# Redesigning a minibinder against a bacterial fibronectin type-III domain protein

The target is a fibronectin type-III domain-containing protein from an Acidobacteriota bacterium.

Target sequence: MAILAIGEKALAGMSGNPAFPDPPVSMEMLEQALDEFSLAIQAQAKGGTLATAVRNNARRKVIELLSRLARYVEDKSKNDLPTLLSSGFPARNRSRAQVQFPKAVILKITPRRSGQLNLQVRAIPNARCYQVVCAEVGPNGVLGPERDAGLFTNSRSIPIGGLTPGKVYSFRVRAIGGSAGFGDWSEPVSHRCG

Starting binder sequence: MLSLEELIERGKKILEDAAKRSPESAEFFEFSIDNVEQFEDRGGSPEYLVKFFKFLIRRYGKQLGEKNAKALLELIASQ

Every structure and every outcome described here was computed by a structure prediction model; no assay has tested any of these designs.

## Helix 2 facing Arg128 and Cys129

The first design carried E30F, on the binder's helix 2, and the mutation was predicted to be beneficial. Glu30 had made no lasting contact with the target. Phe30 lay against the target's Arg128 and Cys129, and the neighbouring binder residue Phe31 gained contacts with Gly178 and Ser179. The likely reason is that a large nonpolar side chain buries surface here that Glu30 left uncovered. E30F was kept.

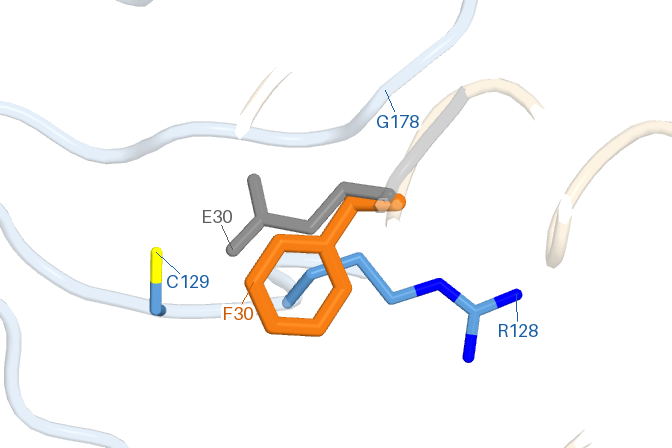
E30F, with the old side chain in gray, the new one in orange and target residues Arg128, Cys129 and Gly178 in blue. Dashes in these pictures mark polar contacts in a single prediction; the text goes by what most predictions agree on, which may be fewer bonds.

## Helix 2 beside Pro18

Next came F39M, further along helix 2, and predicted binding was improved. Phe39 had rested on the target's Pro18, and Met39 did the same, while binder residue Arg42 lost its contact with Ala19. The contact list therefore doesn't explain the gain. One possibility is that the slimmer, more flexible methionine fits better beside the proline. Met39 became part of the best design so far.

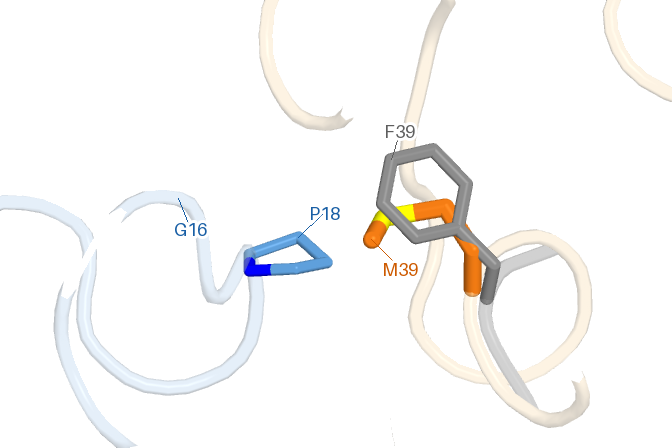
F39M beside target residues Gly16 and Pro18.

The next design combined E37D + M39K + R42N, all on helix 2, and was predicted to be severely damaging. Beforehand, Glu37 formed a salt bridge with the target's Arg128, Met39 sat against Pro18, and the Arg42 side chain hydrogen-bonded to the backbone of Pro82. Afterwards the model found no reliable placement for the binder, so no new contacts can be read. Putting a charged lysine at a nonpolar contact may have contributed, but the three changes can't be separated. None was kept.

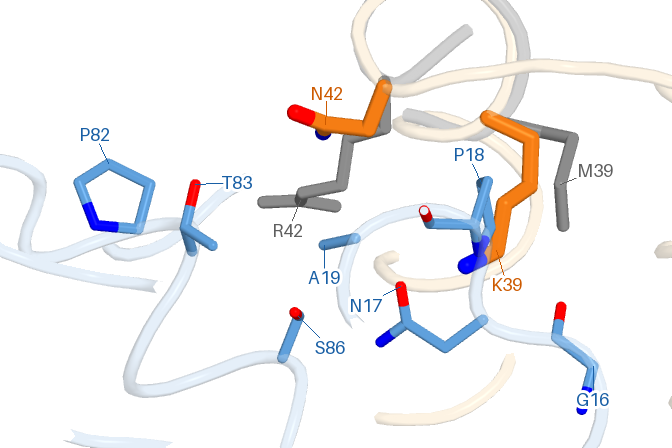
R42N + M39K, with the variant laid onto the earlier design's pose, near target residues Gly16, Asn17, Pro18, Ala19, Pro82, Thr83 and Ser86.

## Helices 2 and 3 around the turn from Ala12 to Asn17

I33V + N35R + Q38K + R42L, again all on helix 2, was predicted to be advantageous. Asn35 had touched only Ser86 of the target. The longer Arg35 side chain hydrogen-bonded to the backbone of Ala12, Gly13, Ser15 and Gly16, and also lay against Gly13, Asn17 and Ser86. Leu42 exchanged Arg42's hydrogen bond at Pro82 for a nonpolar contact with Thr83. Positions 33 and 38 made only slight contacts before and after. Arg35's reach and its several polar groups plausibly helped most, though the design doesn't isolate it. All four mutations were carried forward.

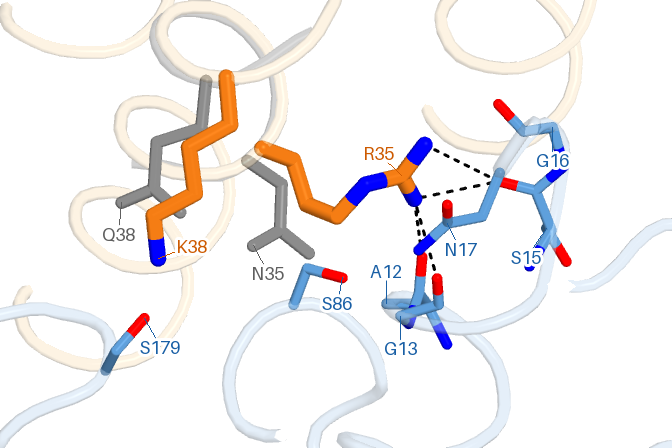
N35R + Q38K near target residues Ala12, Gly13, Ser15, Gly16, Asn17, Ser86 and Ser179.

The design with S32L + F52Y + L72F + A77R followed, and it too was predicted to be helpful. On helix 3, Phe52 had only grazed Ala12 and Ser15. Tyr52 sat firmly against both, and its side chain hydrogen-bonded to the backbone of Ala12, which Arg35 no longer did. Leu32 on helix 2 gained a faint contact with Ala12, while positions 72 and 77, on helix 4, stayed clear of the target. Tyrosine's added hydroxyl offers a plausible reason, but the gain belongs to the group. All four were kept.

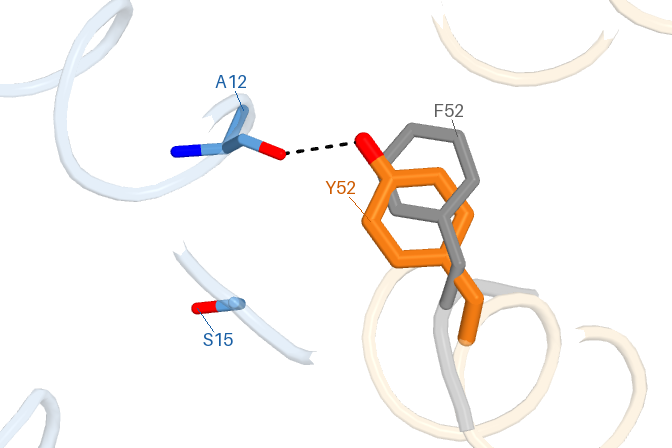
F52Y near target residues Ala12 and Ser15.

## Helix 2 facing Arg128 and Ile176

With F30L + V33F + L73E, predicted binding was improved over the best design so far. On helix 2, Phe30 had rested on Arg128 and Cys129; Leu30 kept Arg128 and reached Ile176 instead of Cys129. Phe33 lay against Arg128, which Val33 had only brushed. Residue 73, on helix 4, touched nothing on the target either way. Leucine may suit the nonpolar Ile176, but this design alone can't say which mutation mattered. All three were carried forward.

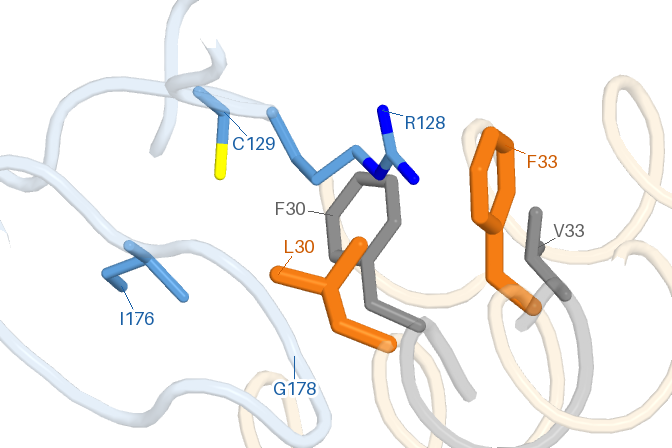
F30L + V33F near target residues Arg128, Cys129, Ile176 and Gly178.

F33V then tested one of those positions by itself, and was predicted to be neutral. Phe33's contact with Arg128 disappeared, yet the prediction hardly moved. That suggests the large aromatic ring adds little here, and that the previous gain probably owed more to F30L, L73E or the combination. The best design so far kept Phe33.

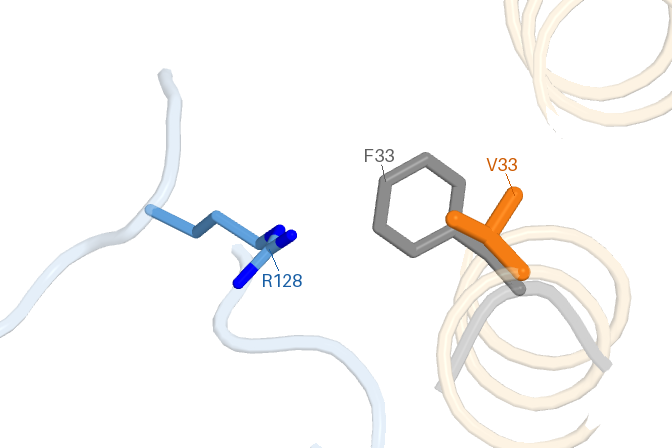
F33V near target residue Arg128.

F33A + M39A + Y48Q + Q63E was predicted to be tolerated, with no real change. Ala33 only skimmed Arg128, Ala39 lost contact with Pro18, and Gln48, on helix 3, kept just a trace of Tyr48's contact with that proline. Position 63 touched no target residue before or after. Elsewhere, binder residue Glu16 formed a salt bridge with Arg128, and Asp34 made new contacts with Gly178. These gains may have offset the smaller side chains' losses. The mutations weren't carried forward.

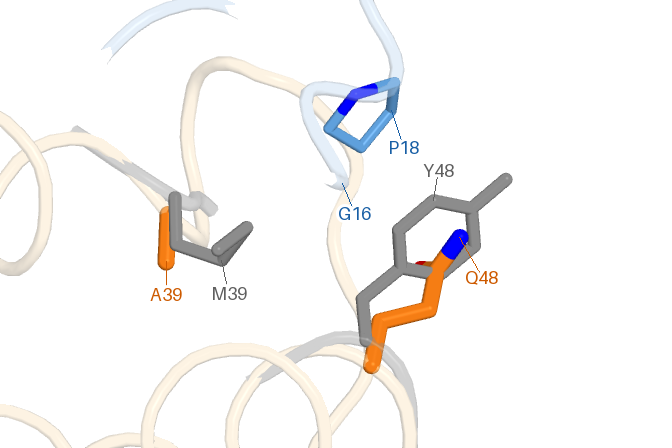
Y48Q + M39A near target residues Gly16 and Pro18.

## Helix 2 between Lys9 and Ser179

F31Q, on helix 2, was predicted to be very harmful. Phe31 had been in contact with six target residues: Lys9, Ala12, Gly13, Ser86, Gly88 and Ser179. Gln31 kept only Lys9, adding a hydrogen bond from its side chain to that residue's backbone. Contacts made by binder residues Asp34, Arg35 and Tyr52 were lost as well. The probable reason is that a polar amide can't replace the broad nonpolar surface of phenylalanine. Phe31 stayed.

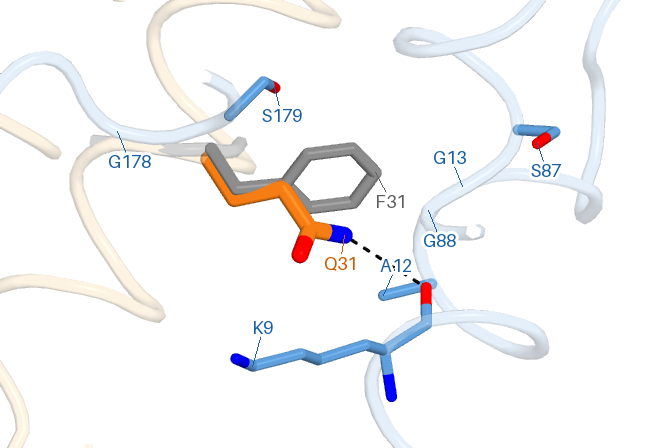
F31Q near target residues Lys9, Ala12, Gly13, Ser87, Gly88, Gly178 and Ser179.

## Helix 3 at the acidic residues Glu8, Glu31 and Asp35

On helix 3, R59Q was tried alone, and predicted binding was greatly reduced. Arg59 had formed salt bridges with three acidic target residues, Glu8, Glu31 and Asp35, while also lying along Leu11. Gln59 retained only the Leu11 contact. Glutamine is uncharged, so the loss of those charge pairs is the natural explanation. Arg59 was kept.

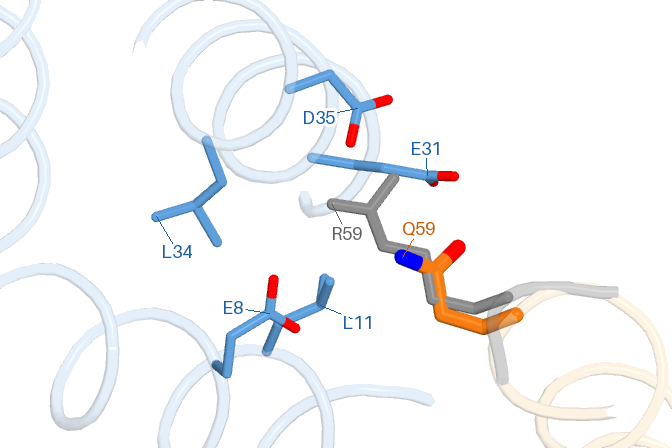
R59Q near target residues Glu8, Leu11, Glu31, Leu34 and Asp35.

## The loop between helices 2 and 3

G43A, in the loop that joins helices 2 and 3, was predicted to be strongly deleterious. Gly43 had made only a slight contact with Pro18, and Ala43 made none. Around it, Met39 and Tyr48 also lost Pro18, and Phe31 lost Ser86. These losses suggest that the binder shifted, but the contacts don't show why one added methyl group should cost so much. The glycine was retained.

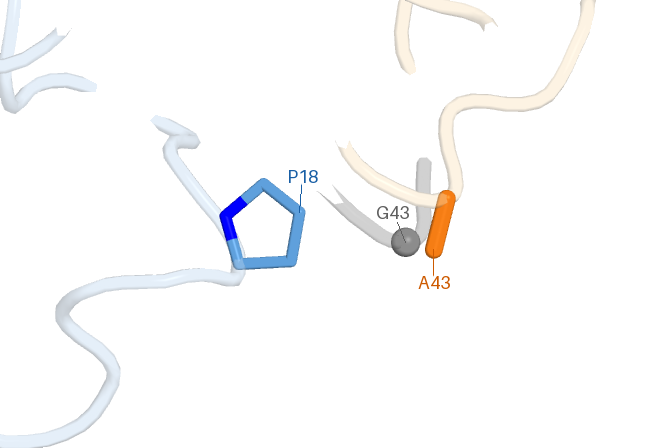
G43A near target residue Pro18.

## From Asp148 to Arg128, and back to Glu8

P23K + E24A + E37L was predicted to be harmful. In the loop before helix 2, Pro23 had rested on the target's Asp148; Lys23 made no lasting contact, despite its opposite charge. Position 24 touched nothing before or after. On helix 2, Leu37 lay against Arg128 but could not form Glu37's salt bridge with it, a likely part of the cost. The mutations came together, so the blame can't be divided. None was kept.

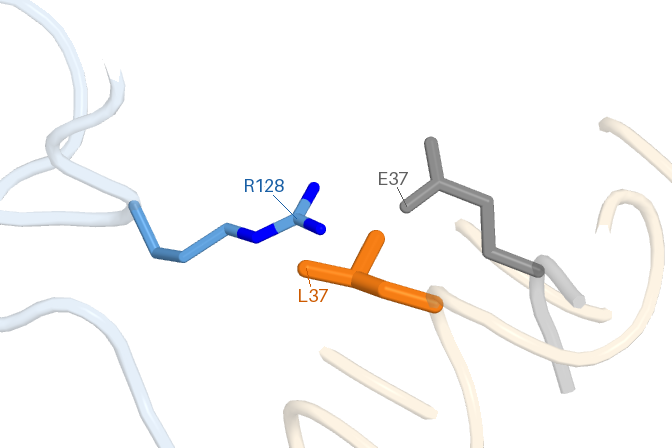
E37L near target residue Arg128.

Y60K, on helix 3, was predicted to be damaging. Tyr60 had hydrogen-bonded to both the side chain and the backbone of Glu8 while lying against Ala12. Lys60 replaced all this with a single salt bridge to Glu8. Favorable charge apparently did not make up for the lost aromatic surface and hydrogen bonds. The best design so far kept Tyr60.

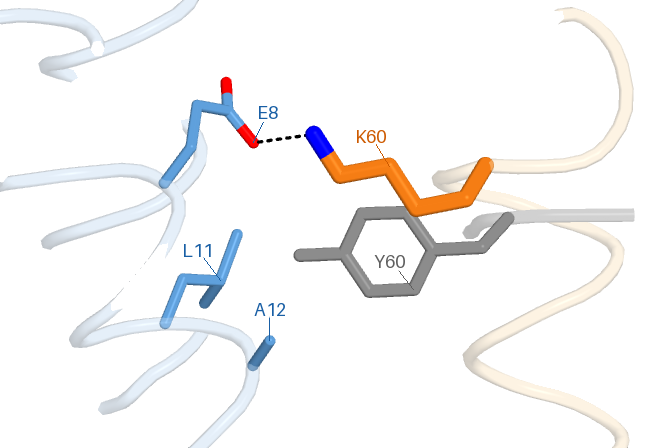
Y60K near target residues Glu8, Leu11 and Ala12.

## Helix 1, the loop after it and Arg35

For E16S + P23S + R35F, predicted binding was greatly reduced. Ser16, on helix 1, lost Glu16's contact with Thr153. Ser23 gained a hydrogen bond to Asp148 and touched Gln131 and Leu151. Phe35 still lay against Gly13, Asn17 and Ser86, but it couldn't make Arg35's hydrogen bonds to the backbone of Gly13, Ser15 and Gly16. Losing those polar contacts is a plausible main cost, though not an isolated one. The mutations were dropped.

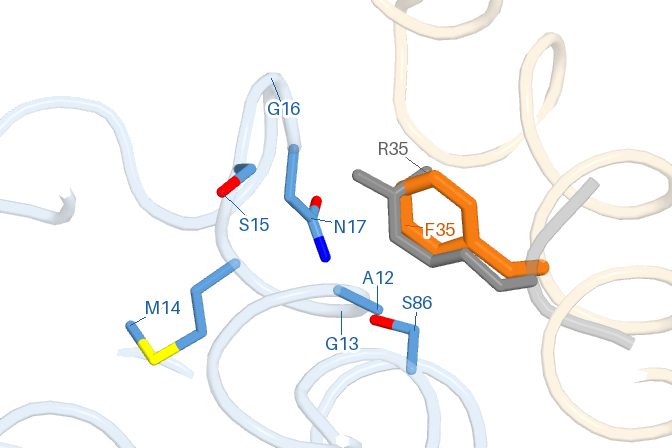
R35F near target residues Ala12, Gly13, Met14, Ser15, Gly16, Asn17 and Ser86.

E16M, tested alone, was predicted to be deleterious. Met16 kept the contact with Thr153 and added one with Arg128, so the contacts do not account for the result. Losing a negative charge close to the positively charged Arg128 may matter. Glu16 was kept.

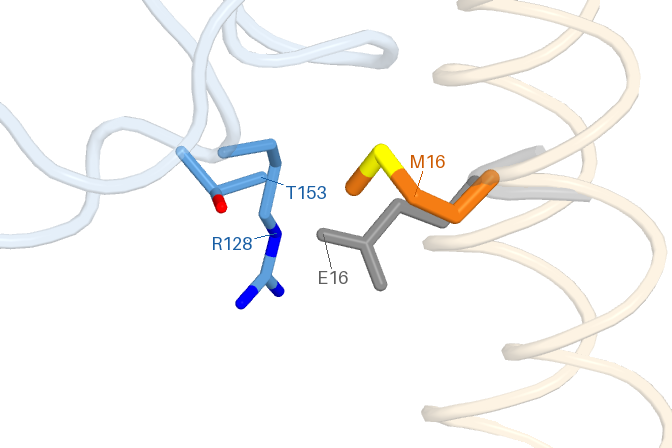
E16M near target residues Arg128 and Thr153.

## The best design

The best design overall was the one that introduced F30L + V33F + L73E on top of the earlier accepted mutations. It was predicted to be far better than the starting binder.

Best binder sequence: MLSLEELIERGKKILEDAAKRSPESAEFFLFLFDRVEKMEDLGGSPEYLVKYFKFLIRRYGKQLGEKNAKAFEELIRSQ

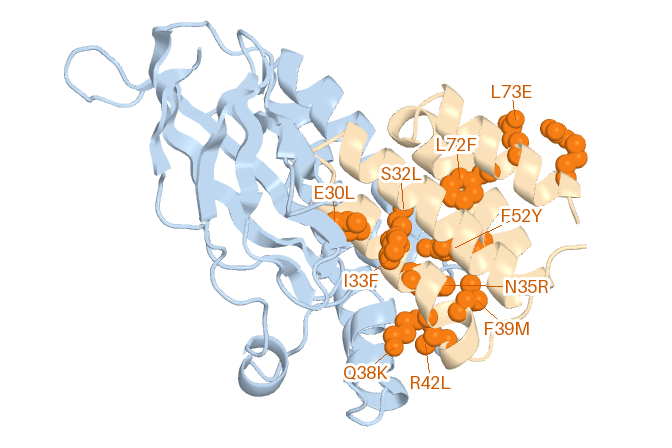
The whole complex, with the target in pale blue, the binder in pale orange and the side chains that differ from the start as orange spheres.

## What this target wants from a binder

The predictions favor a nonpolar core on helix 2, flanked by well-placed charges. The clearest single-mutation evidence is for Phe31, whose broad contact a polar glutamine could not replace, and for Arg59, which needs its positive charge to pair with Glu8, Glu31 and Asp35. Tyr60 is also favored over lysine at Glu8, so opposite charge alone is not enough there.

Position 30 favors a nonpolar side chain over glutamate. Leucine may be better than phenylalanine, but that comparison came with other mutations. Position 33 is permissive: valine did as well as phenylalanine.

Near the turn from Ala12 to Asn17, a long side chain that can hydrogen-bond to the target's backbone looks best at position 35, and tyrosine looks suitable at position 52. Both lessons rest on grouped mutations. Beside Pro18, methionine is favored over phenylalanine at position 39. Alanine was tolerated there in a group, while lysine appeared in a group that failed badly.

Facing Arg128, the predictions favor keeping the acidic Glu16 and, less certainly, Glu37. Pro23 also seems worth keeping, though its replacements were never tested alone. Gly43 should be left as it is, even though its contacts do not explain why.

The main things to avoid are polar replacements in the nonpolar core, the loss of charges paired with the target, and the assumption that a new contact must improve predicted binding.